# Designing a minibinder for a MIP18 family-like protein

The target is a bacterial MIP18 family-like domain-containing protein.

Target sequence: MTDSETSVKLWELDSTHPEKAETLRTALREVLDPELGLSVIELGLIRDVSMRQDKLHVQMILTTPYCPYGPALLEMTRSRAEQVLTVPTKIEIGREYWEPSMMEDGATADWGLL

Starting binder: DGVEIFLRRFESPDGAKRVIRILLDQGYSPDEIVEIIVRYLAEMFGLDDEEVEEARRKLERIVARILRELQ

Here is the predicted structure of the unmutated complex.
């Protein structure tokens, strides 16, 4: 099994615009949760991404609705996506509850600080 | 009340200052910061117009206080 590099949460964008999806994923690894020090990608917060009529739609959740950093994280994600893909971007708050199993493989070890 | 839980955490010593600093660094004015947080609360917790205005008033006071403390 040699595909650890492709073990990521799949988006609609991966099927329709694979190069844009890879570009976006790389850029969003720079958007960090300031409390946890992990990116929105590593935490699995970006649940889906689609392009419709040249507008990017990002479905995103937070680890908890009560996190004071939530509004900033959503705006940083929106702004970074719009910047790197140069398309209007809207964040849509998803309804899934976050759970640690949504994190990328290996990210929980970094989070645990062994 | 989800809004009250959020605001209690936001007013903690380390919460609001860091959020406000991040958004200031993104180029947002204090009024825009209030609106970003108000829209988040409205969407996350399903607030009606009256609840939005109540939240805005509370956030205006909190943000103004934190900005004075950052000076």

All structures and outcomes here come from model predictions, not from experiments.

## F10V, G15D, R18E and Y40V

What happens when two binder rings become valines and helix 2 gains two acids? The mutant is predicted to bind far worse, and cannot be placed reliably. Binder Phe10 normally covers target Pro68, while Tyr40 lies against the target's Leu62, Pro71, Leu74 and Ile93. Less bulk and more charge probably suit this nonpolar surface poorly.

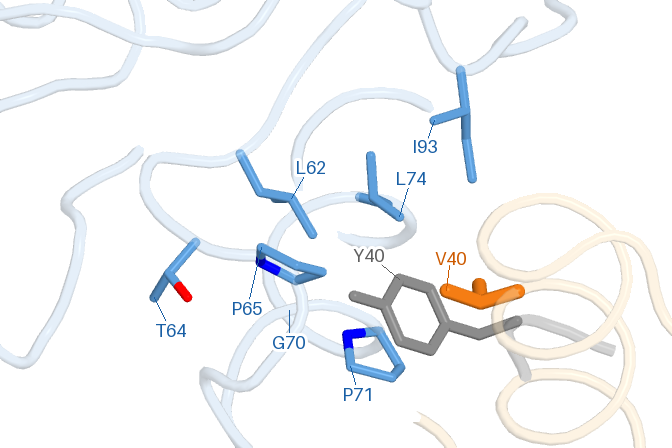
Y40V near target Leu62, Pro71 and Ile93, with the old side chain gray, the new one orange and target residues blue. Each close-up shows one of several predicted models, with close polar atoms joined by dashes; only those that persist from model to model count as bonds in the text.

## F6W, R9N and Y40F

Suppose helix 1 takes tryptophan and asparagine, and binder position 40 sheds its hydroxyl? This is a predicted gain, and becomes the working design. Binder Trp6 still covers target Tyr66, Pro68 and Pro71, and its indole donates a hydrogen bond to the backbone of target Cys67, which phenylalanine cannot do. Binder Asn9 bonds to the backbone of target Tyr66, while Phe40 trades a bond to target Pro65 for contact with target Gly70. The new bonds may anchor helix 1, though no mutation is tested alone.

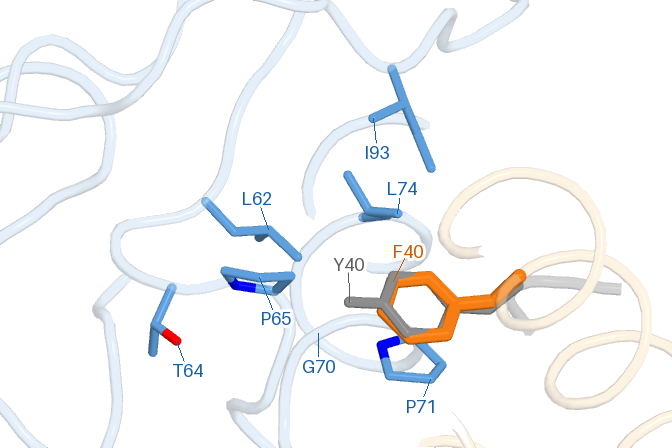
Y40F beside target Pro65, Gly70 and Pro71.

## N9W, V19M and F40L

Does the binder benefit from more bulk at 9 and 19 and less at 40? The result is a large predicted loss, with no dependable binding geometry. Tryptophan replaces the small amide bonded to target Tyr66, and methionine lengthens a side chain already against target Tyr69, so crowding is plausible.

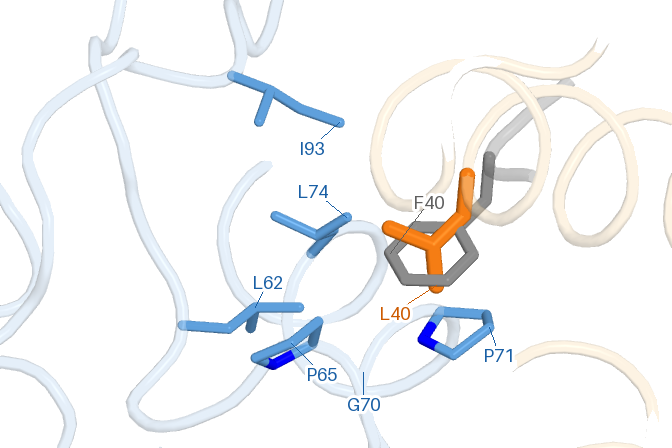
F40L among target Leu62, Pro71, Leu74 and Ile93.

## W6M, I22Y and M44R

How about one mutation in each contacting helix? Together they are predicted to destabilize the complex greatly. Binder Tyr22 and Arg44 form hydrogen bonds to the target backbone at Leu32 and Pro65. However, binder Met6 makes no lasting contact and Asn9 loses its bond, suggesting that new bonds elsewhere cannot replace helix 1's hold.

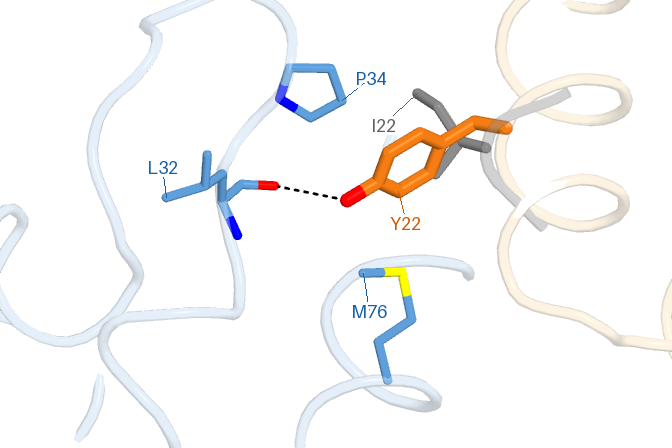
I22Y near target Leu32, Pro34 and Met76, with the old binder overlaid on the new pose.

## R18P, I36A, I37M and F45V

What follows from a proline in helix 2 and a reshaped helix 3? This mutant is predicted to bind worse. Binder Pro18 keeps target Tyr69 but misses Pro34, and binder Val45 falls short of target Pro65 and Tyr66. The binder's unchanged Trp6 also loses its hydrogen bond and both proline contacts, so the whole interface may shift.

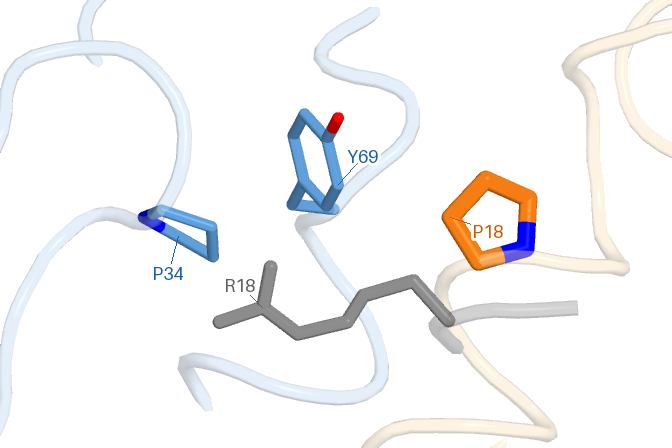
R18P beside target Pro34 and Tyr69.

## R18E, V19L, E43D and F45L

Can a charge reversal work alongside three milder mutations? The predicted loss is large. Binder Leu19 adds target Ala72, but Glu18 leaves target Pro34. On helix 3, Asp43 loses a backbone bond to target Ile93, and Leu45 releases target Pro65 and Tyr66. Both replacements probably lack the necessary reach.

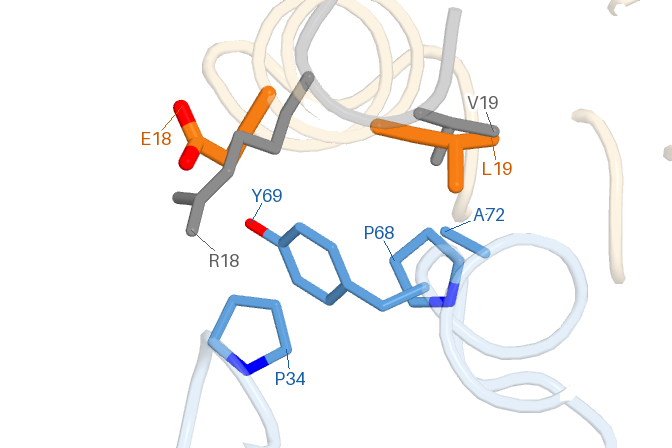
V19L and R18E near target Pro34, Tyr69 and Ala72.

## G2S, D14E, Y28N and I36Y

What if the binder's tyrosine moves from loop position 28 to helix position 36, with two small changes elsewhere? Binding is predicted to worsen. Binder Ser2 and Tyr36 gain hydrogen bonds to target Tyr66 and the Pro71 backbone. Yet the shorter Asn28 abandons the loop's bonds to target Glu75 and Arg78, which may matter more.

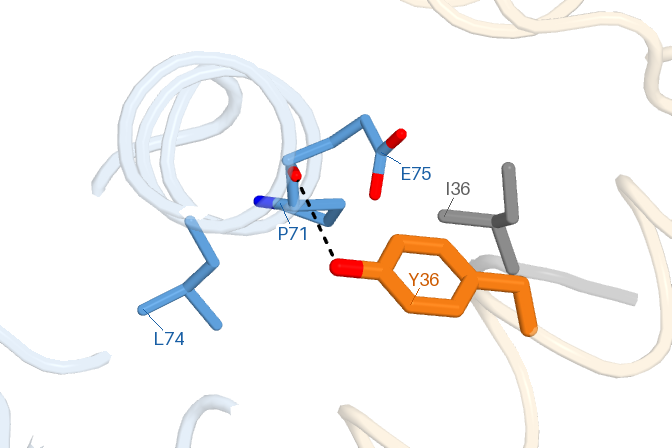
I36Y beside target Pro71, Leu74 and Glu75.

## F10G, L23R, F40L and F45S

How does the binder fare with three phenylalanines replaced and an arginine in helix 2? It is predicted to bind much worse, without a trustworthy pose. Binder Arg23 could in principle pair with target Glu75, but the mutant strips away nonpolar surface that covered target Pro65, Tyr66 and Pro68. Glycine may also loosen helix 1.

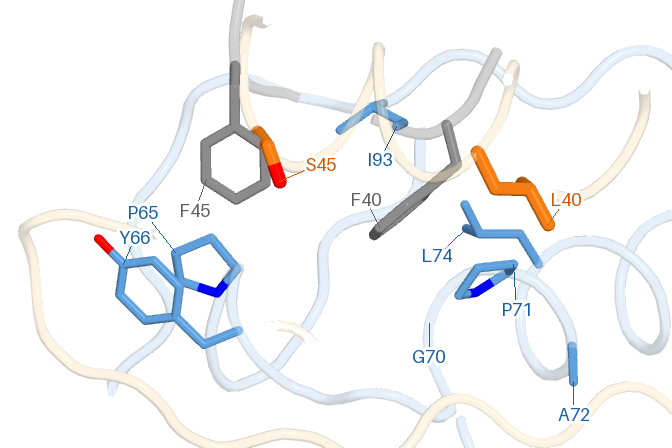
F40L and F45S near target Pro65, Tyr66 and Pro71, with the mutant overlaid on the earlier pose.

## W6F, L7W, G15A and M44Y

Does it matter if binder position 6 returns to phenylalanine while three other side chains grow? Predicted binding is about the same, and the working design stays. Binder Phe6 lacks the hydrogen bond but still covers target Pro68 and Pro71. Binder Ala15 adds contact with target Pro68, perhaps compensating, while Tyr44 keeps methionine's partners and Trp7 stays off the target.

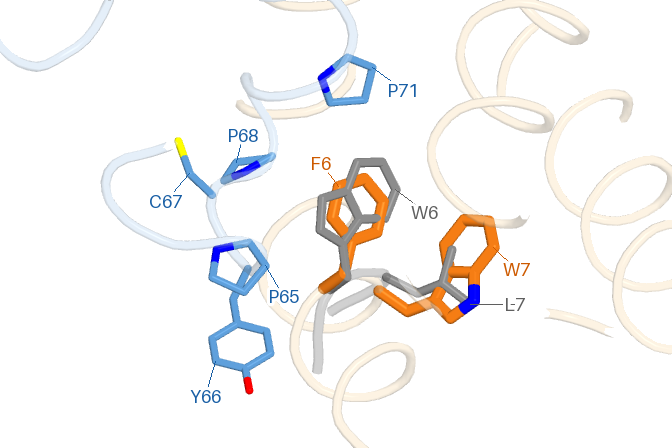
W6F and L7W with target Cys67, Pro68 and Pro71.

## N9R, F40Y and M44R

What comes of restoring the starting residues at binder positions 9 and 40 and adding Arg44? The combination is predicted to destabilize the complex. Packing largely survives, but Arg9 lacks asparagine's bond to the backbone of target Tyr66. Placing a charge against the target's nonpolar Pro65 and Ile93 may also cost something.

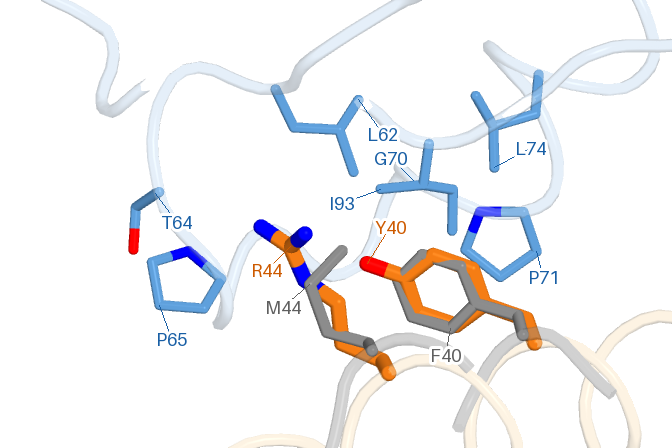
F40Y and M44R near target Leu62, Pro65 and Ile93.

## F10L, L23F, Q26M and Y28K

And if helix 2 becomes more hydrophobic, with leucine at 10 and lysine in the loop? This mutant is predicted to bind better and becomes the working design. Where leucine met only target Glu75, binder Phe23 also covers target Pro71 and Ala72. Binder Met26 exchanges a hydrogen bond to target Ser79 for packing against Glu75 and Met76. Binder Lys28 replaces tyrosine's hydrogen bonds with a salt bridge to target Glu75, despite the target's positive Arg78 nearby, and Leu10 retains target Pro68. Broader packing and charge pairing may both contribute.

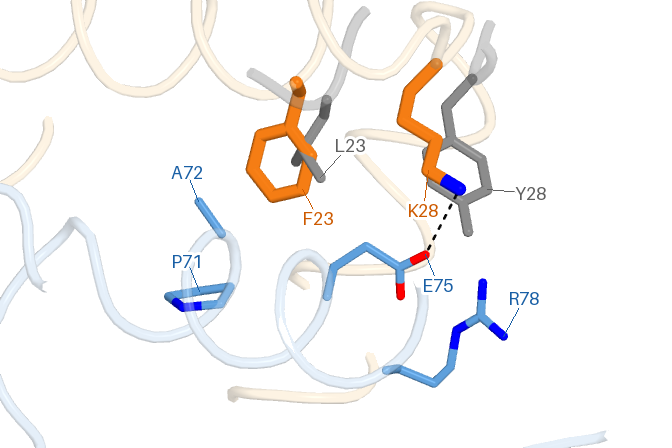
Y28K and L23F beside target Pro71, Ala72, Glu75 and Arg78.

## I5V, N9E and R18K

What does an acid at binder position 9 do, alongside two conservative swaps? Predicted binding hardly moves, and the mutations are not kept. Binder Glu9 and Lys18 lose hydrogen bonds but still touch target Pro68 and Tyr69 respectively, and Val5 stays on target Tyr66. Those bonds appear dispensable in this setting.

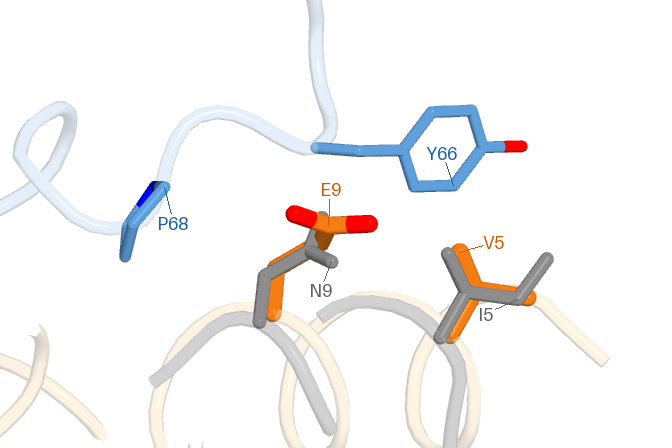
N9E and I5V near target Tyr66 and Pro68.

## W6M, N9P, K28R and F40L

Suppose two binder rings turn aliphatic, proline enters helix 1 and the loop takes arginine? A large predicted loss follows, with the binder's placement uncertain. Arg28 preserves the loop's charge, so likelier causes are the missing rings around target Pro71 and the proline, which can distort a helix.

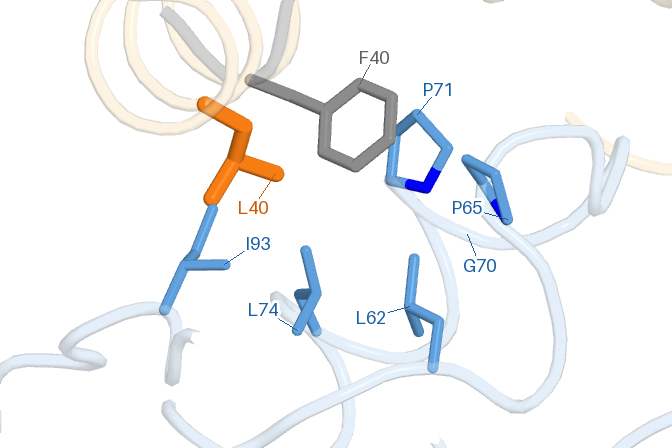
F40L facing target Leu62, Pro71 and Leu74.

## I5R, V19L and E60R

Do two arginines and a larger residue at binder position 19 make a difference? Essentially none is predicted, so the working design stands. Binder Arg5 still rests on target Tyr66, Leu19 keeps target Tyr69 while losing Pro68, and position 60 on helix 4 makes no lasting contact either way.

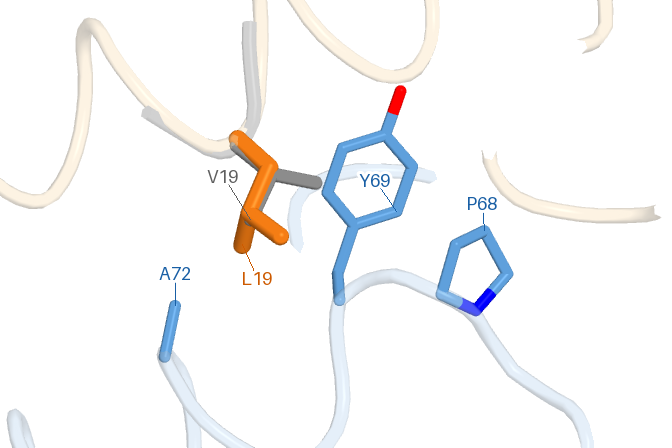
V19L beside target Pro68, Tyr69 and Ala72.

## I5M, K28V and F40D

What about an acid at binder position 40, with methionine at 5 and valine in the loop? Predicted binding is roughly unchanged, and nothing is carried forward. Binder Asp40 loses target Leu62 but keeps Pro71, Leu74 and Ile93. Binder Val28 forfeits the salt bridge, and Met5 retains target Tyr66. The contacts do not explain this tolerance.

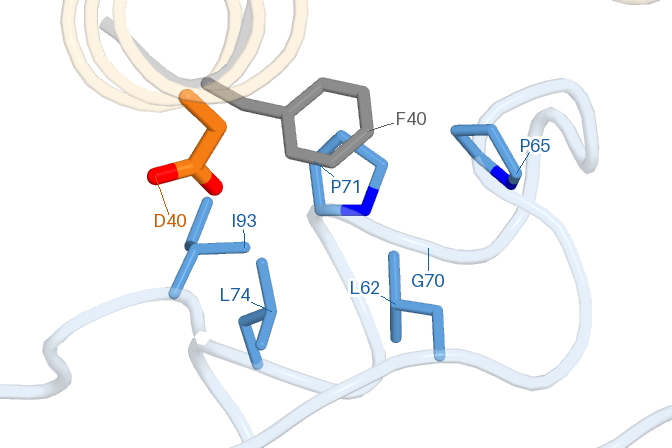
F40D among target Leu62, Pro71, Leu74 and Ile93.

## I22L, F23V, F40M and M44N

How does recasting four hydrophobic residues in helices 2 and 3 turn out? It is predicted to destabilize the complex severely, and no convincing arrangement emerges. Binder Phe23 and Phe40 both lay against target Pro71, so removing both rings may uncover it. The binder's short, polar Asn44 also seems ill suited to target Pro65 and Ile93.

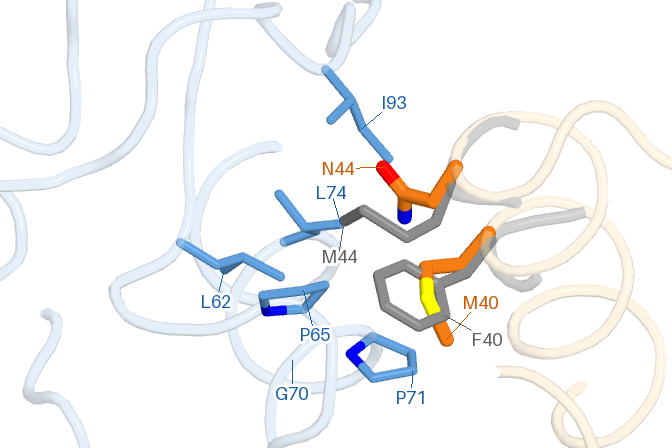
F40M and M44N near target Pro65, Pro71 and Ile93, with the mutant overlaid on the earlier pose.

## M26G, F40D and F45H

What happens when binder Asp40 comes with glycine at 26 and histidine at 45? This time there is a predicted loss. His45 keeps the old ring's partners and adds a backbone bond to target Pro65, but Gly26 gives up target Glu75 and Met76. Since F40D was tolerated earlier, the missing methionine is a reasonable suspect.

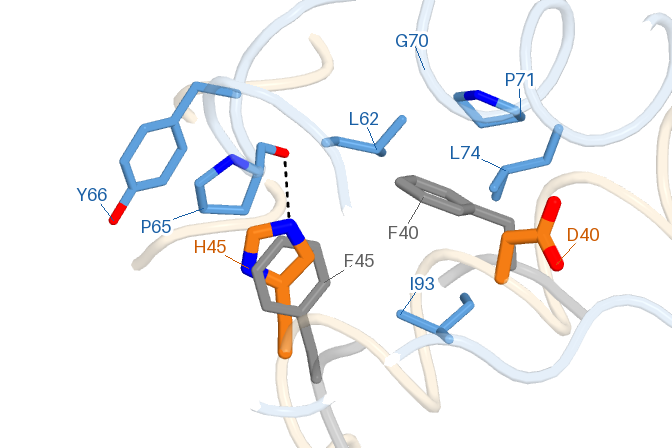
F40D and F45H beside target Pro65, Tyr66 and Pro71.

## I5V, M26N, I36M and M44W

Is it useful to shrink binder positions 5 and 26 while extending 36 and 44? The mutant is predicted to bind far worse. Binder Asn26 only grazes target Met76 and Ser79, while the other three keep their partners. Lost packing at 26 again looks relevant, although tryptophan's bulk could contribute.

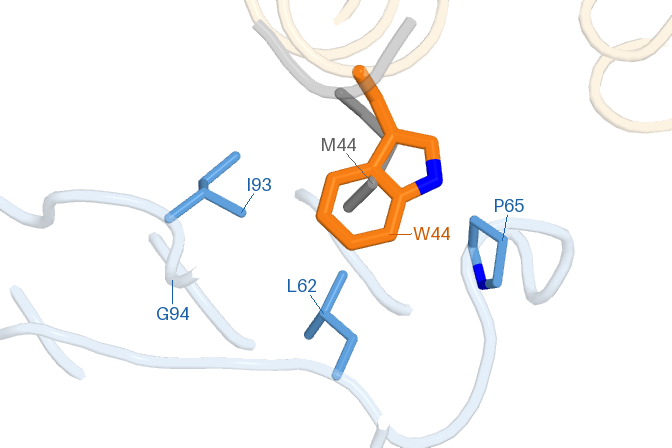
M44W near target Leu62, Pro65 and Ile93.

## What this target wants from a binder

The best design carries F6W, R9N, F10L, L23F, Q26M, Y28K and Y40F. It is predicted to bind far better than the start, with a confidently modelled interface.

Final binder: DGVEIWLRNLESPDGAKRVIRIFLDMGKSPDEIVEIIVRFLAEMFGLDDEEVEEARRKLERIVARILRELQ

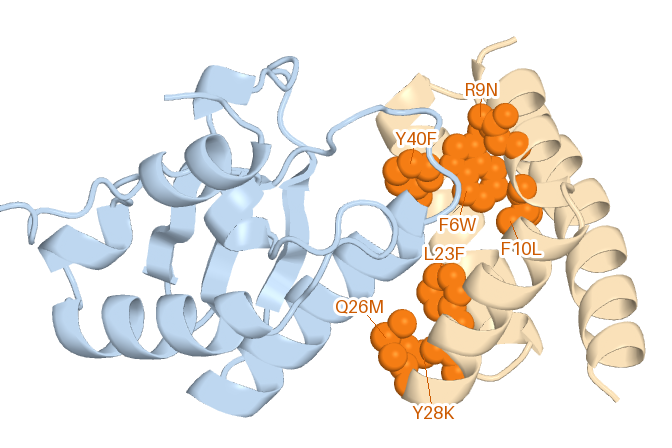
The final complex, with the target pale blue, the binder pale orange and side chains that differ from the start as orange spheres.

The predictions favor broad nonpolar coverage of the target's Pro65 to Pro68 loop and the helix that follows. Because mutations always come in groups, each positional preference is an inference.

Against that loop, they favor rings at binder positions 6 and 45 and an uncharged, fairly large residue such as methionine at 44. Binder Trp6 and Asn9 add bonds to the target backbone, though neither bond appears essential. Against target Pro71, Ala72, Glu75 and Met76, they favor hydrophobic binder residues: Ile22, Phe23 and Met26. Binder Phe40 suits the patch around target Leu62 and Ile93, and Lys28 pairs with target Glu75, yet one mutant loses both without predicted cost. Binder position 5 accepts varied side chains.

The predictions disfavor removing several interface rings together, shortening binder positions 26 or 45, placing arginine at 44, and putting proline or glycine in the contacting helices. Extra hydrogen bonds are not expected to reliably make up for lost packing.